# Side-chain replacements in a nanobody designed against Prp

The target was the ribosomal processing cysteine protease Prp from a Clostridiales bacterium.

Target sequence: MIRIVIWKDTKGNILGFSSEGHAGYEEEGKDIICASISTLFTTAVNALEEQLSWKDFYMVTGNESNFCEVWTPEGITDKERETANVILKTIIRGILDVEESVREEYGSDYLQVTTKTK

Starting nanobody, numbered sequentially along the chain: QVQLVESGGGLVQAGGSLRLSCAASGSISSIAFMGWYRQAPGKQRDFLAVISYLGVTKYADSVKGRFTISRDNAKNTAYLQMNSLKVEDTAVYYCAAMGGDRHFRLYWGQGTQVTVSS

Predicted starting complex, target first:
């Protein structure tokens, strides 16, 4: 199971997303789920870095929890927040589309996306 | 370089509560993970709780339901609320932090003593 949490503030800004777990690497077709989420995460990080020159705004672990997280830093400007929202909402659309496809093909046991407001 | 300063330790009666704080400072803009460990005399250092930048938490089974980790990213500070304290909780409590860099550098505080009397 890969569990993704999308984090928003009360104004609807995207604060980032967290991802934890595995889709069952040894089962046929599940490698594509992990690869899809990994590509979307990497794209989010690279786009934010290129457009905003941010540092220290993500974490990736390859160990027991397989955790990754990307976030918007404290103290960003309104312009930076607008740019980050566009990039992150675009990636989130991709994540939700992967979730829908996985649910339709494999059921709900492999990828789950939830939203939390802070 | 990141420096961690714990506070809030002390002597408390069994059944009581304490709140520990860990303030991070230094040359890093965001702290990816903050966590708490403890070490009783003659024992190994035990994991208690960890929290991600966005708020994903994990707890050791021994403290789940009694301890709550939280963080304030604007202050780079983590908190450990400890309720229903037992004599077995007596230990030196250490804050740990991991930056958002790609090198997975782990930082430790000096520790704060918690003593639970019957």
């Amino acid at each position: 199971m890969i569990r993704i949490v999308i984090w928003k503030d009360t104004k609807g800004n995207i604060l980032g997303f967290s991802s934890e777990g595995h889709a069952g690497y040894e089962e046929e077709g599940k490698d594509i789920i992990c690869a899809s989420i990994s590509t979307l995460f990497t794209t989010a990080v690279n786009a934010l870095e290129e457009q905003l020159s941010w540092k220290d705004f993500y974490m990736v672990t390859g160990n027991e929890s397989n955790f990754c997280e990307v976030w918007t830093p404290e103290g960003i400007t309104d312009k930076e927040r607008e740019t980050a929202n566009v990039i992150l909402k675009t990636i989130i659309r991709g994540i939700l589309d992967v979730e829908e496809s996985v649910r339709e093909e494999y059921g709900s046991d492999y990828l789950q996306v939830t939203t939390k407001t802070k | 370089q990141v420096q961690l300063v714990e506070s809030g330790g002390g002597l408390v009666q069994a059944g009581g509560s304490l709140r520990l704080s860990c303030a991070a400072s230094g040359s890093i803009s965001s702290i990816a993970f903050m966590g708490w460990y403890r070490q009783a005399p003659g024992k190994q250092r035990d994991f208690l709780a960890v929290i991600s930048y966005l708020g994903v938490t994990k707890y050791a089974d021994s403290v789940k339901g009694r301890f709550t980790i939280s963080r304030d990213n604007a202050k780079n500070t983590a908190y450990l609320q400890m309720n229903s304290l037992k004599v077995e909780d007596t230990a030196v409590y250490y804050c740990a932090a991991m930056g958002g860099d790609r090198h997975f550098r782990l930082y430790w505080g000096q520790g704060t003593q918690v003593t639970v009397s019957s």

All structures and effects on binding were computed with a model rather than measured.

## 1. S52T+G99P+G100A

Predicted binding was sharply reduced by S52T+G99P+G100A. In the starting design, S52 in CDR2 lay against target F67 and hydrogen-bonded to target E69, while the two CDR3 glycines only grazed the target around M59. The variant had no reliable pose. Crowding at position 52 or a stiffer CDR3 could have been responsible, and the starting design remained the baseline.

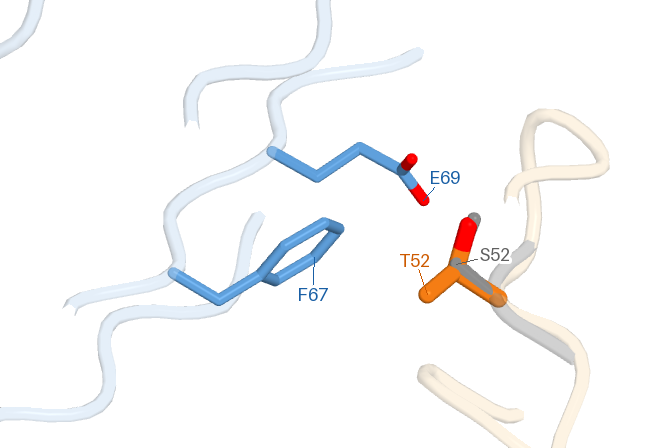
S52T overlaid on the earlier design's pose near target F67 and E69, with the old side chain gray, the new one orange and target residues blue. Throughout, dashed lines are the polar contacts of just the one model drawn; the description keeps to bonds found in a majority of the models.

## 2. S29T+G100A+H103S

With S29T+G100A+H103S, predicted binding improved. In CDR3, A100 packed against target D56 and W71, where glycine had made only glancing contact near D56, Y58 and M59. In CDR1, T29 brushed target K55 and D56 without the serine's hydrogen bond to D56. Position 103 had no stable contact before or after, and binder F104 lost its packing on target V60 and T61.

The alanine's methyl group may have filled a small gap beside the tryptophan, although its contribution was not isolated. All three replacements entered the baseline.

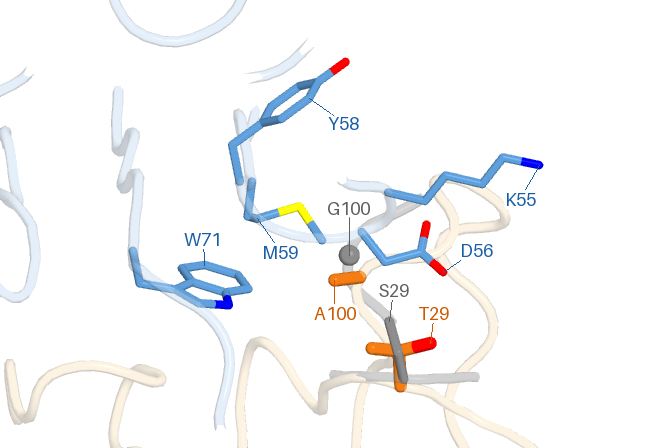
G100A and S29T with target K55, D56, Y58, M59 and W71.

## 3. A32S+Y53F+G99D

A32S+Y53F+G99D was computed to be strongly unfavorable. In the baseline, A32 in CDR1 packed on target M59, G99 lay at that residue's edge, and Y53 in CDR2 rested on target W71 while its backbone hydrogen-bonded to E69. No dependable pose emerged. Two replacements added polarity near the methionine, a plausible cost, but the loss of the tyrosine hydroxyl could not be excluded.

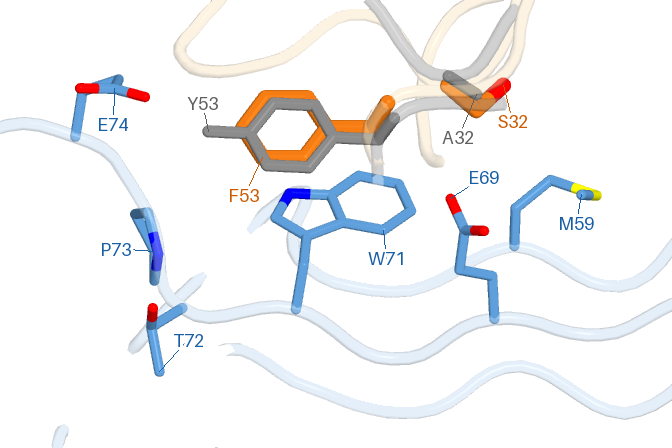
Y53F and A32S with target M59, E69, W71, T72, P73 and E74.

## 4. S30Y+Y53I+F104I

Predicted affinity fell steeply with S30Y+Y53I+F104I. S30 in CDR1 had hydrogen-bonded to the backbone of target D56 and, like Y53, contacted target W71. F104 in CDR3 had packed on target M59. The variant could not be placed with confidence. Changing two neighbors of W71 at once may have spoiled the fit around its ring.

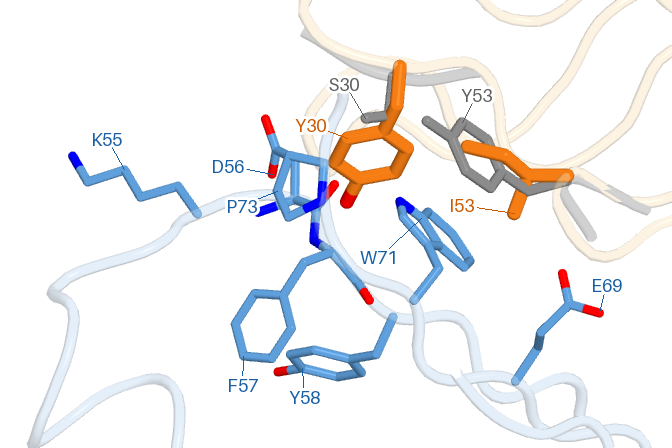
Y53I and S30Y overlaid on the earlier design's pose, with target residues including D56, E69 and W71.

## 5. F33I+S52T+L54I

The combination F33I+S52T+L54I greatly reduced predicted binding and left no credible pose. F33 in CDR1 had covered target M59, T61 and F67, the last shared with S52. L54 in CDR2 had nestled among target W7, L15, G16, F17, E69 and W71, with backbone hydrogen bonds to E69 and K118. All three new side chains branch at the beta carbon, placing bulk near the backbone that this surface may not accommodate.

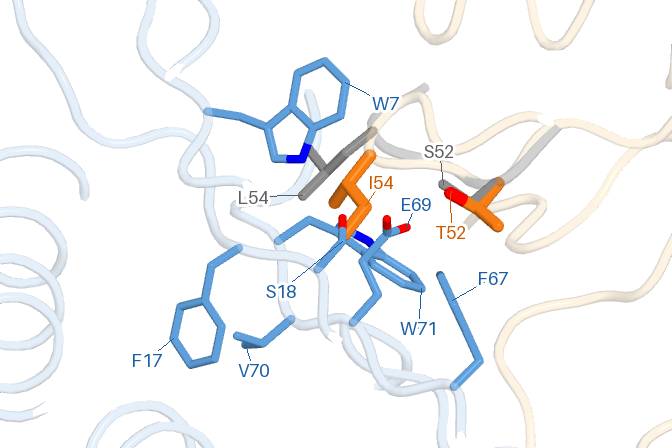
L54I and S52T overlaid on the earlier design's pose, with target residues including W7, F17, F67, E69 and W71.

## 6. D101S

Predicted affinity fell with D101S. The CDR3 aspartate had only skimmed target D56, whereas the serine formed a main-chain hydrogen bond with the backbone of target Y58. Binder R102 gained a salt bridge to target E49 and stopped packing on Y58. The contacts did not readily explain the decline, but they showed that new polar interactions need not improve a prediction. D101 was retained.

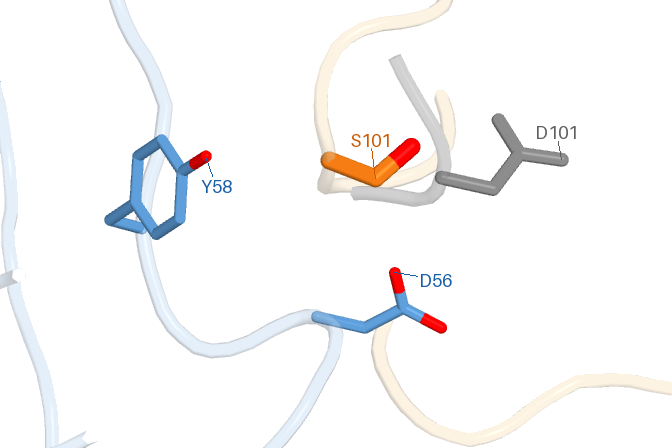
D101S with target D56 and Y58.

## 7. S52T

On its own, S52T was computed to be highly unfavorable, and no reliable pose remained. Threonine keeps a hydroxyl like the one that bonded to target E69, so the added methyl group was the likely problem, suggesting little spare room beside target F67. This replacement could by itself have accounted for the losses in trials 1 and 5.

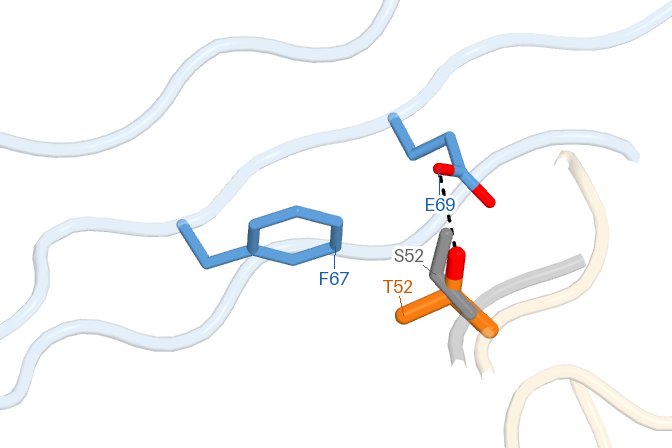
S52T with target F67 and E69.

## 8. S52I

S52I cut predicted affinity severely, and the model found no convincing placement. Isoleucine has no hydroxyl to offer target E69 and is branched like threonine. Although a hydrophobic group might seem suited to target F67, both single replacements pointed to a site that needed a small side chain.

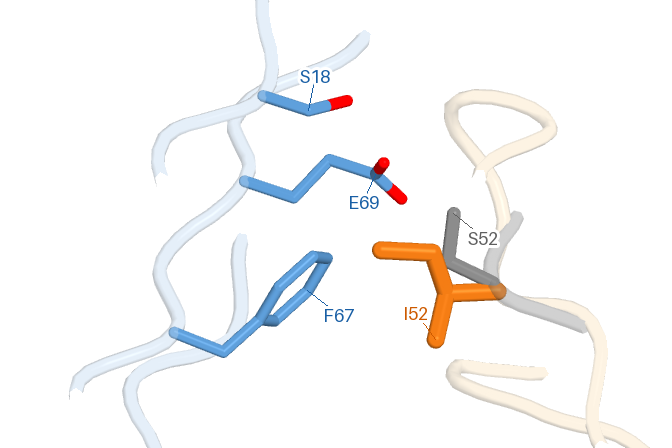
S52I overlaid on the earlier design's pose, with target S18, F67 and E69.

## 9. F33L+Y53G+D101E

Predicted binding was much reduced for F33L+Y53G+D101E, whose pose was uncertain. The replacements removed the aromatic rings that had lain on target M59, T61 and F67 (F33) and on W71 (Y53), and lengthened an acidic side chain near target D56. Lost packing was a reasonable explanation, though the effects could not be separated.

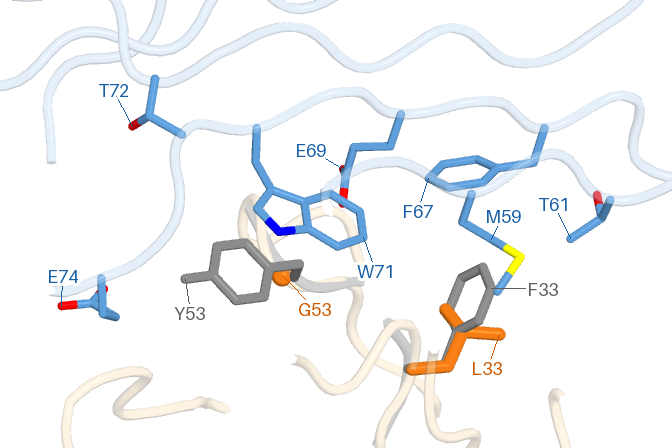
F33L and Y53G overlaid on the earlier design's pose, with target residues including M59, T61, F67 and W71.

## 10. S30R

S30R caused a large fall in predicted affinity. The arginine hydrogen-bonded to the backbone of target K55 and packed on D56 and P73, but the serine's bond to the D56 backbone and its contact with W71 were gone. Together with the tyrosine in trial 4, this suggested that a large side chain could not reproduce the serine's close fit.

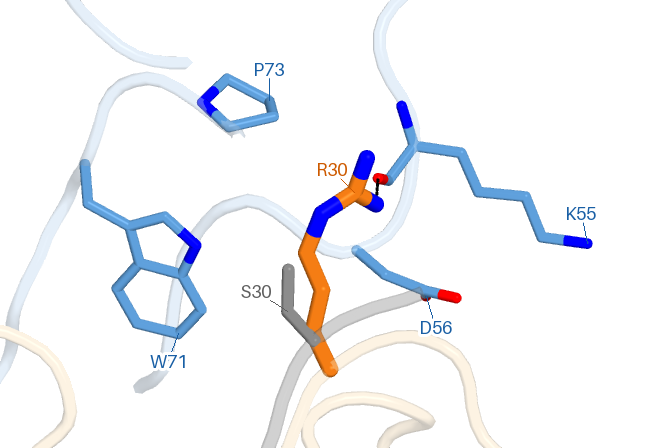
S30R with target K55, D56, W71 and P73.

## 11. Y53K

Y53K was computed to be very unfavorable and yielded no trustworthy pose. The tyrosine's hydrogen bond to target E69 came from its backbone, which lysine also has, so the loss more likely arose from the side chain. A flexible, charged chain was probably a poor substitute for the ring on target W71, despite the acidic residues nearby.

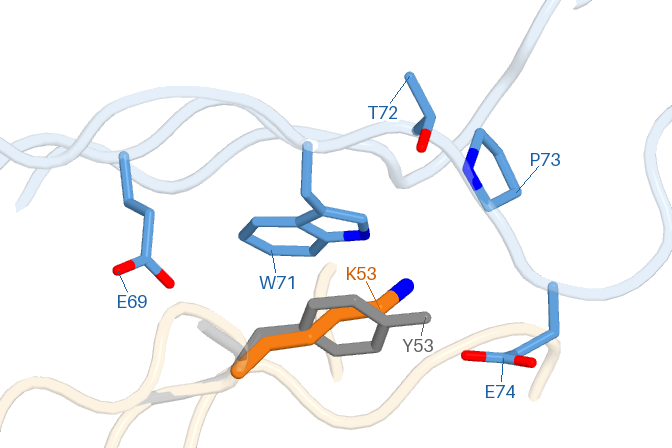
Y53K overlaid on the earlier design's pose, with target E69, W71, T72, P73 and E74.

## 12. T29I+G99Y+D101Q

With T29I+G99Y+D101Q, predicted binding was heavily reduced and the pose was unresolved. All three original residues had made only light contact: T29 with target K55 and D56, G99 with M59, and D101 with D56. These contacts offered little explanation, although a tyrosine in place of glycine may have crowded or reshaped CDR3.

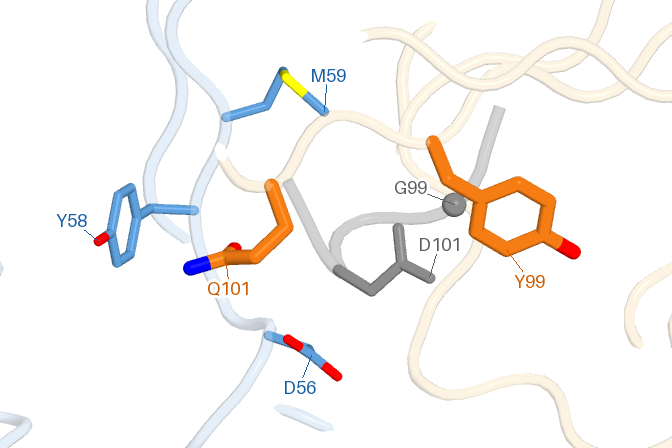
D101Q and G99Y overlaid on the earlier design's pose, with target D56, Y58 and M59.

## 13. Y53W+A100S+R102F

Predicted affinity dropped sharply for Y53W+A100S+R102F, with no secure pose. Y53 and A100 had both packed on target W71, and R102 in CDR3 had rested on target Y58. A larger ring and a new hydroxyl may have disturbed the fit around W71. Preserving aromatic character at position 53 was not sufficient in this combination.

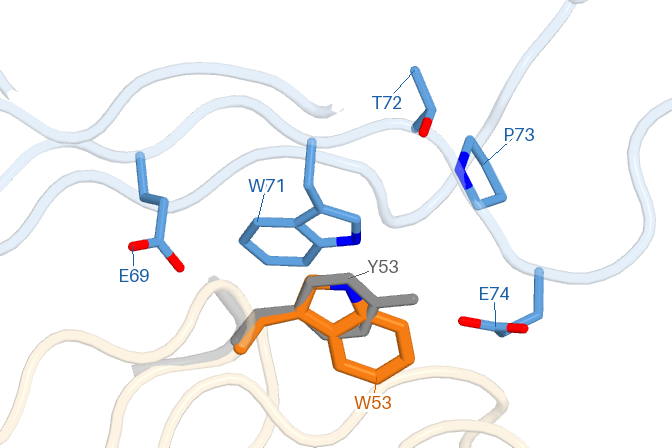
Y53W with target E69, W71, T72, P73 and E74.

## 14. T29K+G55V+R102V

T29K+G55V+R102V lowered predicted affinity substantially and gave no reliable complex. T29 had lain near target K55 and D56, G55 in CDR2 had grazed target W7, and R102 had packed on target Y58. Glycine permits backbone angles that valine disfavors, so G55V may have distorted the loop carrying L54, but this was not tested alone.

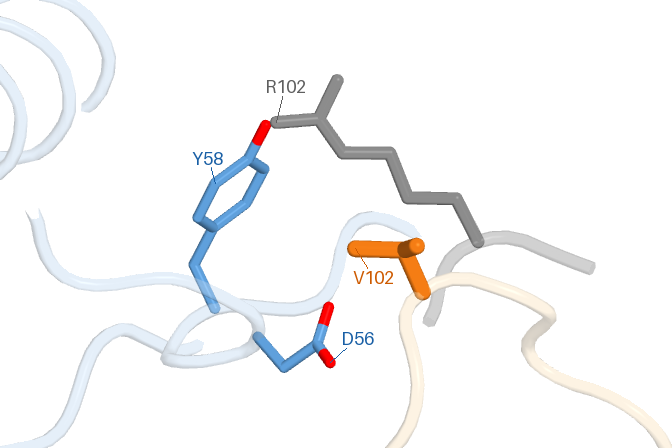
R102V overlaid on the earlier design's pose, with target D56 and Y58.

## 15. A32D

Predicted binding was greatly reduced by A32D, and no dependable pose was found. The alanine's methyl group had packed against target M59. A carboxylate there would probably shed water without gaining a charged partner. The serine in trial 3 was also consistent with a preference for a small nonpolar residue.

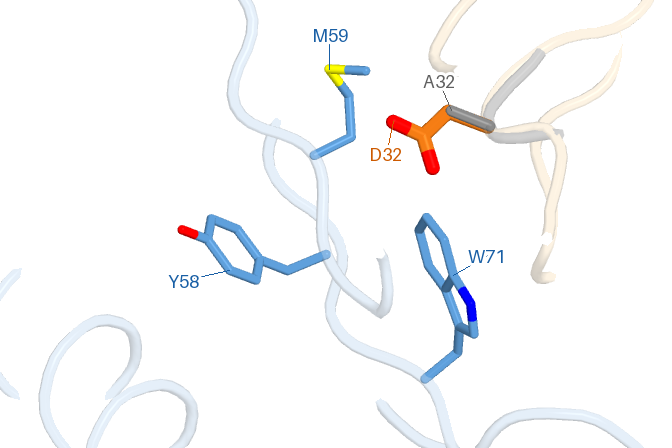
A32D overlaid on the earlier design's pose, with target Y58, M59 and W71.

## 16. L54I+G55A+F104N

L54I+G55A+F104N was computed to be strongly unfavorable, leaving the pose undetermined. The replacements reshaped the leucine lodged among target W7, F17 and W71, added a methyl group to the adjacent glycine, and removed the ring that had packed on target M59. A poorer CDR2 fit was plausible, but the asparagine could also have contributed.

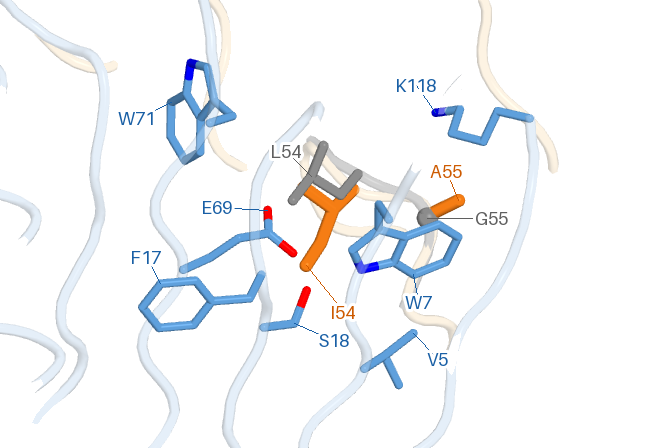
L54I and G55A overlaid on the earlier design's pose, with target residues including W7, F17, W71 and K118.

## 17. S52G+L54I+G99N

A steep fall in predicted affinity followed S52G+L54I+G99N, which had no credible pose. Glycine removed the side chain that had met target F67 and E69, isoleucine altered the packing surface near target W7 and W71, and asparagine added polar bulk near target M59. Every variant containing L54I fared poorly, but each carried other replacements, so its own cost remained unknown.

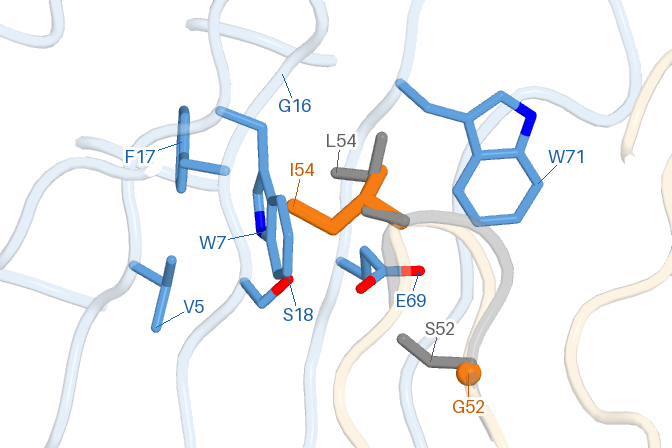
L54I and S52G overlaid on the earlier design's pose, with target residues including W7, F17, E69 and W71.

## 18. F104Q

Predicted affinity rose with F104Q. The glutamine kept the phenylalanine's packing on target M59 and added a hydrogen bond to the backbone of target V60, while binder R102 lost its contact with target Y58. Glutamine's methylene groups and terminal amide appeared to suit a nonpolar side chain lying next to an accessible backbone. The isoleucine and asparagine tried earlier lack the amide or its reach, although those trials included other replacements. F104Q was carried forward.

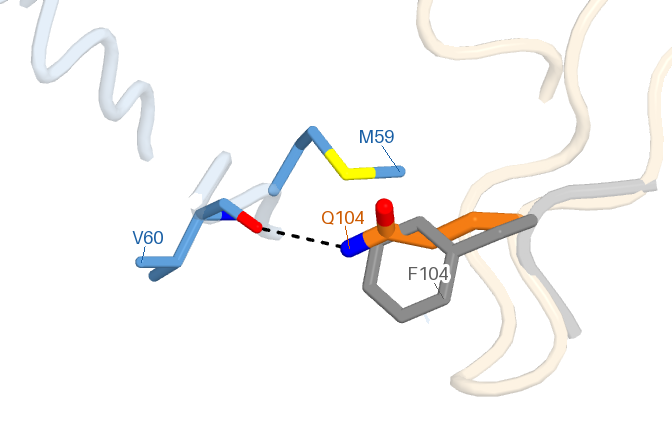
F104Q with target M59 and V60.

## Final design

The best design was S29T+G100A+H103S+F104Q. Its predicted binding was much improved over the start, and its interface was modelled with moderate confidence.

Final sequence: QVQLVESGGGLVQAGGSLRLSCAASGSITSIAFMGWYRQAPGKQRDFLAVISYLGVTKYADSVKGRFTISRDNAKNTAYLQMNSLKVEDTAVYYCAAMGADRSQRLYWGQGTQVTVSS

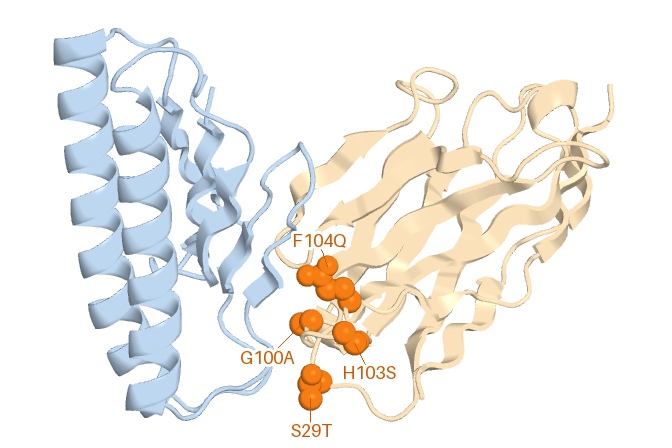
The final complex, with the target pale blue, the binder pale orange and side chains that differ from the start as orange spheres.

## What the predictions favored

The modelled interface centered on target strand residues M59, E69 and W71, together with loop residues D56 and F67. In CDR2, the predictions favored a small, unbranched serine at 52 for target F67 and E69, tyrosine at 53 against W71, and the original leucine at 54 among W7, F17 and W71. Binder V56 packed on target W7 and F67, and binder K58 paired with target E20.

Around target D56 and W71, the preferred binder side chains were small: S30, A100 and T29, which hydrogen-bonded to D56 in the final model. Target M59 was covered by the nonpolar binder residues A32, F33 and M98, with Q104 adding a hydrogen bond to the neighboring V60 backbone.

Single replacements argued against branching at binder position 52, a long side chain at 30, an acid at 32, lysine at 53 and serine at 101. Combined replacements suggested, less firmly, keeping F33, L54, G55 and G99. Overall, the predictions favored preserving the close fit of CDR1 and CDR2 while making modest adjustments in CDR3.